A phenylalanine in a short loop, flanked by a glutamate and a proline, was the most distinctive residue of this site on ribosome-binding factor A from a Rhodothermaceae bacterium. The helices around it offered a mixture of acidic and hydrophobic side chains to a nanobody binder.

Target sequence: MSVRTQRVAKLMHREIAGILAREFPDKSMVTVIGARVTRDLSIAYVDVSILVDSTEERQDIFDTLVEHSAAIRKLLAQRIRHQMRAVPSIRFSLDNSQETGRKIDLLLDRIKEQKNNK

Starting nanobody: QVQLVESGGGSVQAGGSLRLSCAASGYTSSIAVYGWFRQAPGKEREGVAALSTRDGSTYYADSVKGRFTVSLDNAKNTVYLQMNSLKPEDTALYYCAARFLFLILNTDPEEYSYWGQGTQVTVSA

In silico complex, binder last:
Amino acid sequence: MSVRTQRVAKLMHREIAGILAREFPDKSMVTVIGARVTRDLSIAYVDVSILVDSTEERQDIFDTLVEHSAAIRKLLAQRIRHQMRAVPSIRFSLDNSQETGRKIDLLLDRIKEQKNNK
Amino acid sequence: QVQLVESGGGSVQAGGSLRLSCAASGYTSSIAVYGWFRQAPGKEREGVAALSTRDGSTYYADSVKGRFTVSLDNAKNTVYLQMNSLKPEDTALYYCAARFLFLILNTDPEEYSYWGQGTQVTVSA
Repeated sequence: MSVRTQRVAKLMHREIAGILAREFPDKSMVTVIGARVTRDLSIAYVDVSILVDSTEERQDIFDTLVEHSAAIRKLLAQRIRHQMRAVPSIRFSLDNSQETGRKIDLLLDRIKEQKNNK
Repeated sequence: QVQLVESGGGSVQAGGSLRLSCAASGYTSSIAVYGWFRQAPGKEREGVAALSTRDGSTYYADSVKGRFTVSLDNAKNTVYLQMNSLKPEDTALYYCAARFLFLILNTDPEEYSYWGQGTQVTVSA
């Protein structure tokens, strides 16, 4: 990854995180985990984590985010128009690392119980 | 999941008043904007009013400005539409709607994710 794409990725991370913190009622509900950009800077891939108890609610919030990605890009463009001539399109992905960690914990608990039953 | 249930519709003579209610349930703390929409027979659904939960800011369609007032009771998770000086042209099925993002406050139905079933308002001459 080039220094230019790394610099743009950091800019995307910071600016999109700021936008999402202001656009949802709970500023900590949606967290930007990471951002990457294509070499031609046309697409920003943005990983988000959504901190709610329900899988259904998490999916609904993520679907809303995807639905409004063009509106979020317009807000991004207003913030960075003097830094970049072309603003990347935004592609959101849902990071399930908390759910993955919970699955790993449950698996470890099952292994521990199997050993205790021997 | 959010459910929206409208009530308070009915028939009234021109010049009269009605107050519509929209009770929200589910994960209502995630709601950023409430909207009111209406649809008359043979017409497209049109935006009436919107209210931001961020600061209570409101938006009104020109046709209702000065006559209609949108408000929110956070304790009851209920949004209201006070309709004064009603005209026959206000006759429509009125819908409550909600979305999770603040964005620019508007009444573009494409930006709203949750919708009620509607309540009928009929204004006779």

All structures and binding outcomes described here were computed, and none was measured. Numbering runs sequentially along each chain, not by an antibody scheme.

In the starting model, binder residues 100 to 103, in the third binding loop (CDR3), lay across that phenylalanine, target Phe24, its neighbours Glu23 and Pro25, and the helix bearing Thr64 and His68. In CDR1, binder Tyr27 and Ser30 hydrogen-bonded to target Asp60 and Glu57, respectively. In CDR2, binder Arg54 formed a salt bridge with target Glu23. Each variant was made from the best design so far, called the parent.

## Variant 1: positions 113 and 114

Mutating serine 113 to leucine and tyrosine 114 to histidine left the ranking about the same. The leucine rested against target Thr64 and Glu67, which the serine had only grazed, while the shorter histidine lost the tyrosine's hydrogen bond to target Asp60. Gain and loss may have cancelled, or both may have mattered little. The parent was kept.

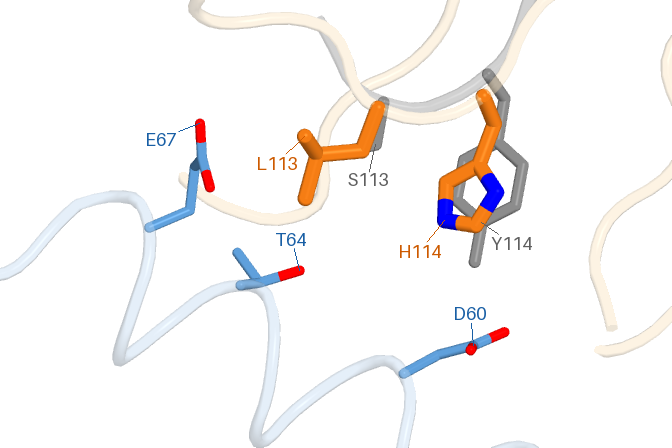
Serine 113 to leucine and tyrosine 114 to histidine beside target Asp60, Thr64 and Glu67, with old side chains gray, new ones orange and target residues blue. In every panel, a dashed line is a polar contact in that particular model; the description keeps to bonds found in a majority of the models.

## Variant 2: positions 100 and 104

Phenylalanine 100 to histidine, together with isoleucine 104 to glycine, was predicted to improve binding. The histidine still lay against target Ile61 and Thr64, though no longer Asp60. The glycine brushed target Glu23, whereas the isoleucine had had no consistent partner, and binder Arg54 gained a hydrogen bond to the backbone of target Ala21. A polar ring may have suited the acidic surroundings, or glycine may have relaxed the loop, but neither effect was isolated. This variant became the parent.

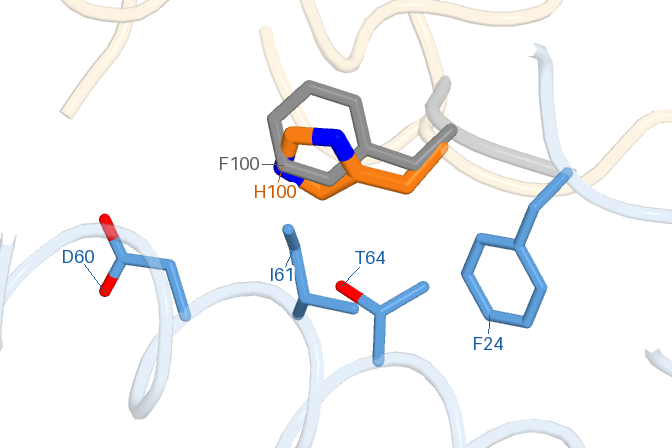
Phenylalanine 100 to histidine, with target Phe24, Asp60, Ile61 and Thr64.

## Variant 3: positions 29 and 31

With serine 29 changed to leucine and isoleucine 31 to phenylalanine, the design ranked lower. The leucine turned a marginal contact into packing against target Phe24, Asp26, Met29 and Ile61, while position 31 still only skimmed target Pro25. However, binder Ser30 lost its hydrogen bond to target Glu57, and binder Tyr27 its packing there. The added bulk seemed to displace useful contacts, despite new hydrogen bonds nearby, and both mutations were dropped.

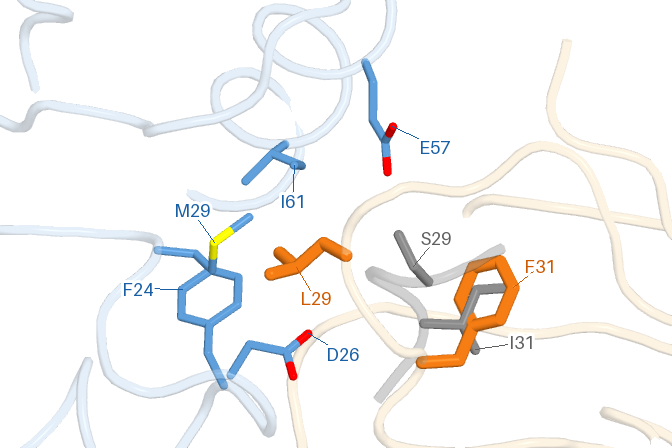
Serine 29 to leucine and isoleucine 31 to phenylalanine, with target Phe24, Asp26, Met29, Glu57 and Ile61.

## Variant 4: positions 27, 30 and 113

Tyrosine 27 to proline, serine 30 to glycine and serine 113 to aspartate were predicted to impair binding severely. In the parent, the tyrosine had hydrogen-bonded to target Glu56, and binder Ser30 to target Glu57. The variant could not be placed reliably, so its contacts were unknown. Removing both hydroxyls and adding negative charge near an acidic helix were plausible causes. The parent stood.

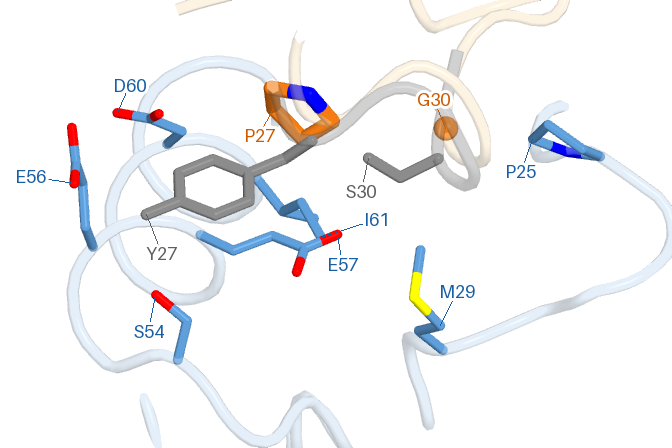
Tyrosine 27 to proline and serine 30 to glycine, with target residues including Met29, Glu56, Glu57 and Ile61.

## Variant 5: positions 30 and 32

A variant carrying serine 30 to asparagine and alanine 32 to leucine ranked far lower and was discarded. The serine had fitted against target Met29 and Ile61 while bonding to Glu57, and the alanine had sat on target Pro25. No dependable binding geometry emerged for their larger replacements, possibly because CDR1 had little room there.

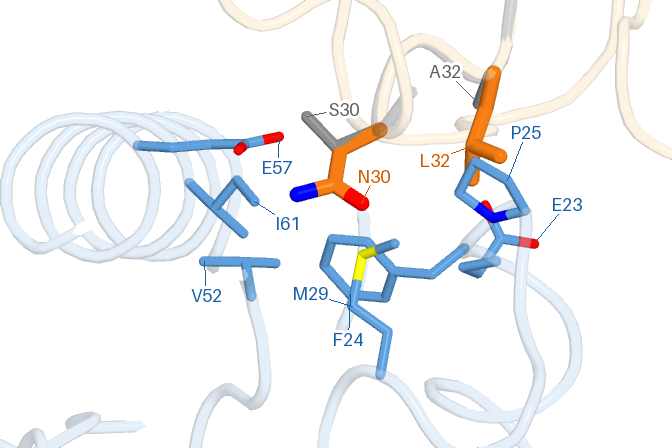
Serine 30 to asparagine and alanine 32 to leucine, laid onto the parent's pose near target Pro25, Met29, Glu57 and Ile61.

## Variant 6: positions 101 and 102

Changing leucine 101 to methionine and phenylalanine 102 to leucine gave a design that ranked higher. The methionine retained contact with target Phe24, Thr64 and His68 and also reached Glu23 and Ile72, suggesting that a long, flexible side chain filled this hollow better. Binder Leu102 kept the packing and the backbone-to-backbone hydrogen bond with target Glu23, though another bond to that residue was lost. Both mutations were carried forward.

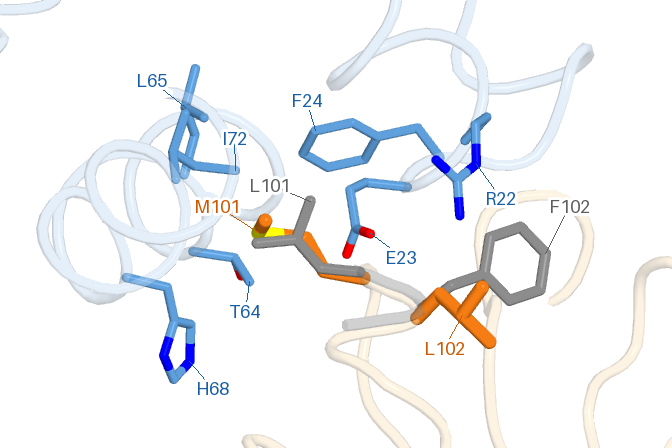
Leucine 101 to methionine and phenylalanine 102 to leucine, with target residues including Glu23, Phe24, Thr64, His68 and Ile72.

## Variant 7: positions 52, 100 and 102

Serine 52 to asparagine, histidine 100 to phenylalanine and leucine 102 to valine made no appreciable difference to predicted binding. Position 52 had no stable contact before or after. The phenylalanine kept target Ile61 but gave up Asp60 and Thr64, while the valine preserved the backbone pairing with target Glu23. Either ring thus appeared acceptable at position 100, at least in this combination. The parent was retained.

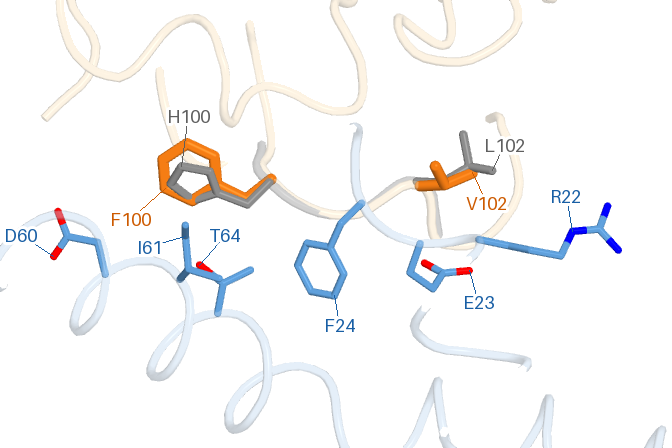
Histidine 100 to phenylalanine and leucine 102 to valine, with target residues including Glu23, Asp60, Ile61 and Thr64.

## Variant 8: positions 29, 102 and 103

The combination of serine 29 to alanine, leucine 102 to phenylalanine and leucine 103 to glycine ranked lower. The alanine met target Lys27 as the serine had, and the phenylalanine added packing against target Phe24 and Pro25. The glycine kept a backbone hydrogen bond to target Glu23 but had no side chain to cover His68. The binder also shifted, and its Ser30 lost hold of target Glu57 and Ile61. Binder Leu103 may therefore have helped to set the orientation. None of these mutations was kept.

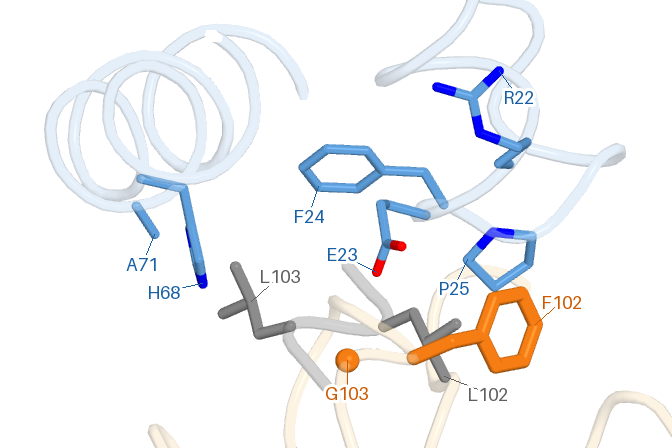
Leucine 102 to phenylalanine and leucine 103 to glycine, with target residues including Glu23, Phe24, Pro25 and His68.

## Variant 9: positions 30, 102 and 110

Mutation of serine 30 to threonine, leucine 102 to lysine and glutamate 110 to isoleucine was predicted to impair binding. The threonine still bonded to target Glu57, but its packing moved from target Ser28 and Ile61 to Met29 and Glu57. The lysine maintained the backbone pairing, and the isoleucine lost a faint contact with target Glu67. Binder His100 slipped off target Asp60 and Thr64. No single cause stood out, and the parent remained.

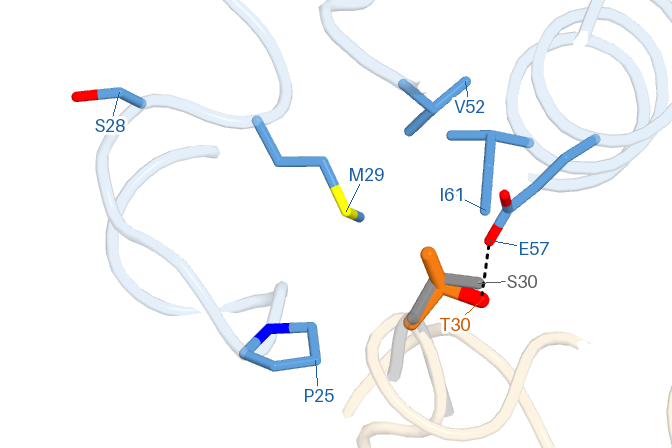
Serine 30 to threonine, with target residues including Ser28, Met29, Glu57 and Ile61.

## Variant 10: positions 100 and 101

When histidine 100 went to leucine and methionine 101 to leucine, the design ranked lower and was set aside. Position 100 kept the same partners, whereas position 101 lost target Glu23 and Ile72 and gained Leu65. This supported the idea that methionine's reach mattered, although losing the ring at position 100 could also have contributed.

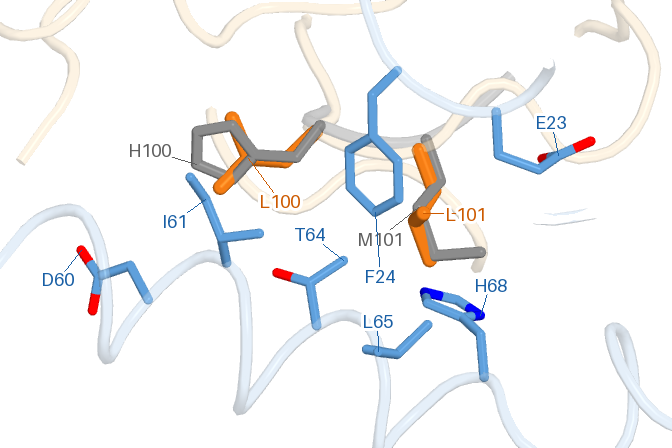
Histidine 100 to leucine and methionine 101 to leucine, with target residues including Glu23, Phe24, Thr64, Leu65 and His68.

## Variant 11: positions 27 and 114

Tyrosine 27 to lysine with tyrosine 114 to phenylalanine was predicted to impair binding greatly. The lysine lay against target Glu57, as the tyrosine had, but formed no salt bridge despite its complementary charge. The phenylalanine lacked the hydroxyl that had bonded to target Asp60. Since variants 1 and 7 had lost that bond without a net penalty, the change at position 27 was the likelier cause. Neither mutation was adopted.

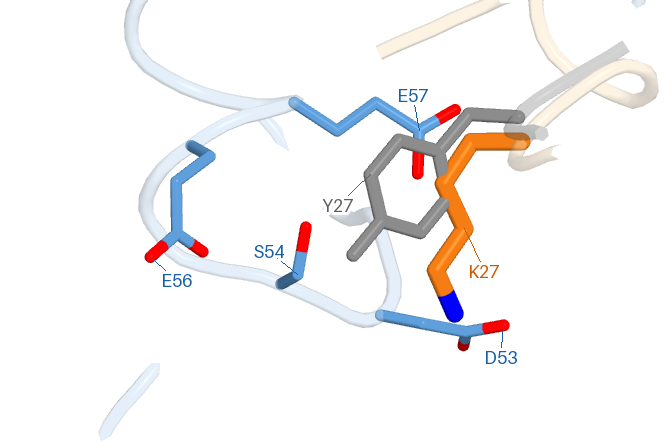
Tyrosine 27 to lysine, with target Asp53, Ser54, Glu56 and Glu57.

## Variant 12: positions 30, 31 and 113

Serine 30 to asparagine, isoleucine 31 to phenylalanine and serine 113 to tyrosine produced a much lower ranking. The asparagine gave up the serine's contacts, including the hydrogen bond to target Glu57, and merely grazed target Asp26 and Lys27. The phenylalanine found no lasting partner. The new tyrosine packed against target Glu67 and His68, but this apparently could not offset the disturbance in CDR1. The parent was unchanged.

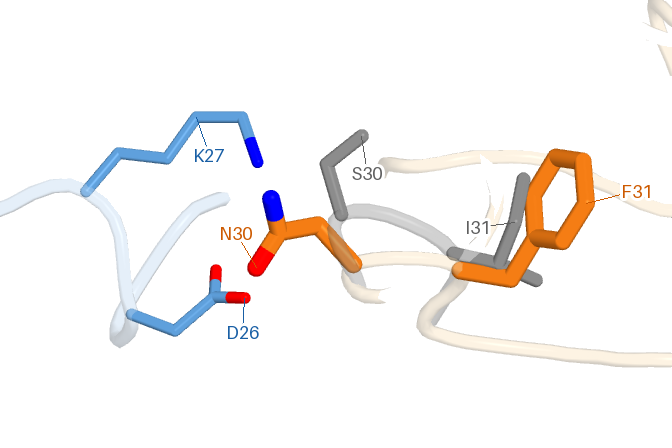
Serine 30 to asparagine and isoleucine 31 to phenylalanine near target Asp26 and Lys27, with the parent laid onto the variant's pose.

## Variant 13: positions 27, 103 and 114

A design with tyrosine 27 to aspartate, leucine 103 to glutamate and tyrosine 114 to arginine ranked far lower and was not retained. The original side chains had engaged target Glu57, His68 and Asp60, respectively, but the variant's placement was too uncertain to assign contacts. Its new carboxylates may have been repelled by target Glu57 and Glu23.

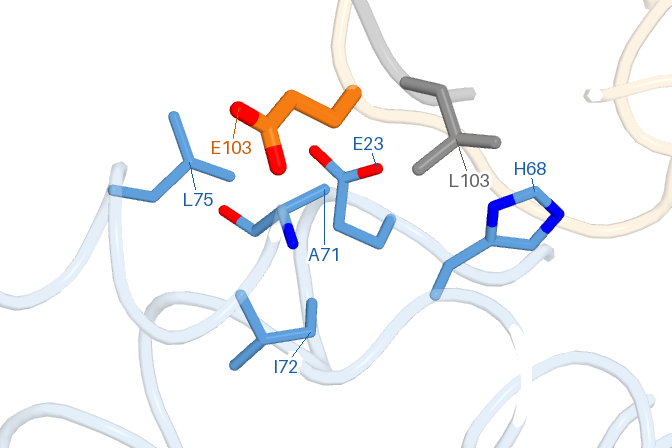
Leucine 103 to glutamate, laid onto the parent's pose beside target Glu23, His68, Ala71, Ile72 and Leu75.

## Variant 14: positions 53, 111 and 113

Together, threonine 53 to proline, glutamate 111 to leucine and serine 113 to lysine were predicted to improve binding. The lysine packed against target Asp60, where the serine had only brushed Thr64. The leucine touched target His68 less than the glutamate had, and the proline lost a slight contact with target Pro25. A more positive binder plausibly suited the acidic surface, and proline may have stiffened CDR2, but the contributions were not separated. This variant became the parent.

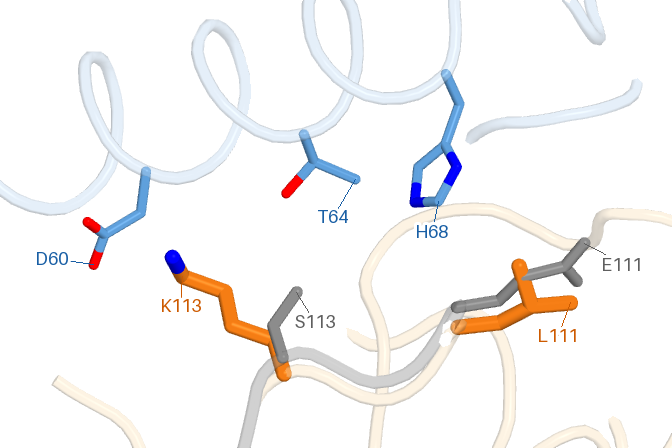
Serine 113 to lysine and glutamate 111 to leucine, with target Asp60, Thr64 and His68.

## Variant 15: positions 27, 30 and 102

After tyrosine 27 to asparagine, serine 30 to lysine and leucine 102 to methionine, the design ranked far lower. The asparagine lost the tyrosine's contacts with target Glu57 and Asp60. The lysine lay against target Met29 and Glu57 without the serine's hydrogen bond. Because the methionine preserved the pairing with target Glu23, the damage probably arose in CDR1. The parent was kept.

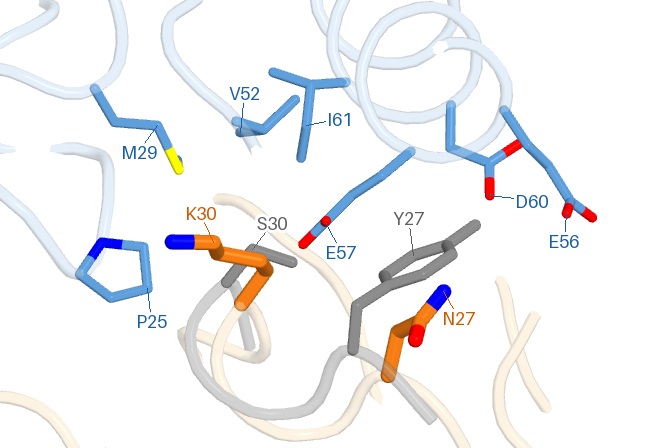
Tyrosine 27 to asparagine and serine 30 to lysine, with target residues including Met29, Glu57, Asp60 and Ile61.

## The resulting design

Variant 14 was the best overall, ranking far higher than the start, with a confidently predicted interface. Its mutations had introduced Pro53, His100, Met101, Leu102, Gly104, Leu111 and Lys113.

Final nanobody: QVQLVESGGGSVQAGGSLRLSCAASGYTSSIAVYGWFRQAPGKEREGVAALSPRDGSTYYADSVKGRFTVSLDNAKNTVYLQMNSLKPEDTALYYCAARHMLLGLNTDPELYKYWGQGTQVTVSA

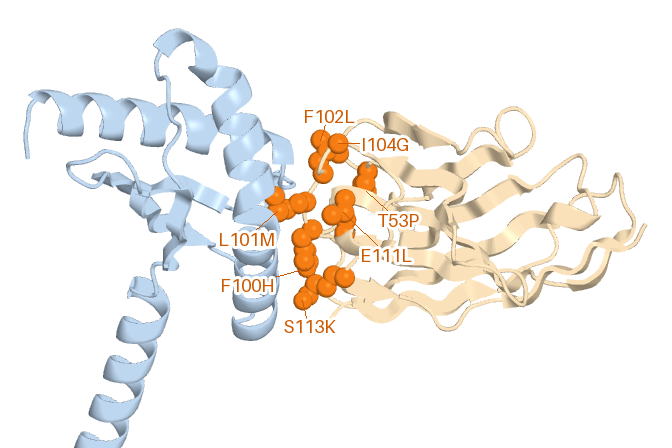
The final complex, with the target pale blue, the binder pale orange and side chains that differ from the start as orange spheres.

## What the predictions favoured

Every variant combined mutations, so preferences at single positions remained inferences. In CDR3, the predictions favoured a ring at position 100 against target Ile61, a flexible methionine at 101 reaching from target Phe24 to Ile72, and a leucine at 103 over target His68. Binder residues 102 and 103 held target Glu23 through their backbones, and the pairing at 102 survived every side chain tried there.

In CDR1, they favoured Tyr27 beside target Glu57 and Asp60, and the small Ser30 donating a hydrogen bond to target Glu57. Every variant that altered either ranked lower. Around this core, binder Arg54 bonded to the target backbone near Phe24 and paired with target Asp26, while binder Lys113 and the apparently more dispensable Tyr114 met target Asp60.

The predictions argued against extra bulk at binder positions 29 to 32, stripping the side chain from position 103, and adding acidic residues facing the site. Positive charge was no general remedy: lysine featured in an improvement at the edge of the interface, but variants that put it in place of binder Tyr27, Ser30 or Leu102 all ranked lower.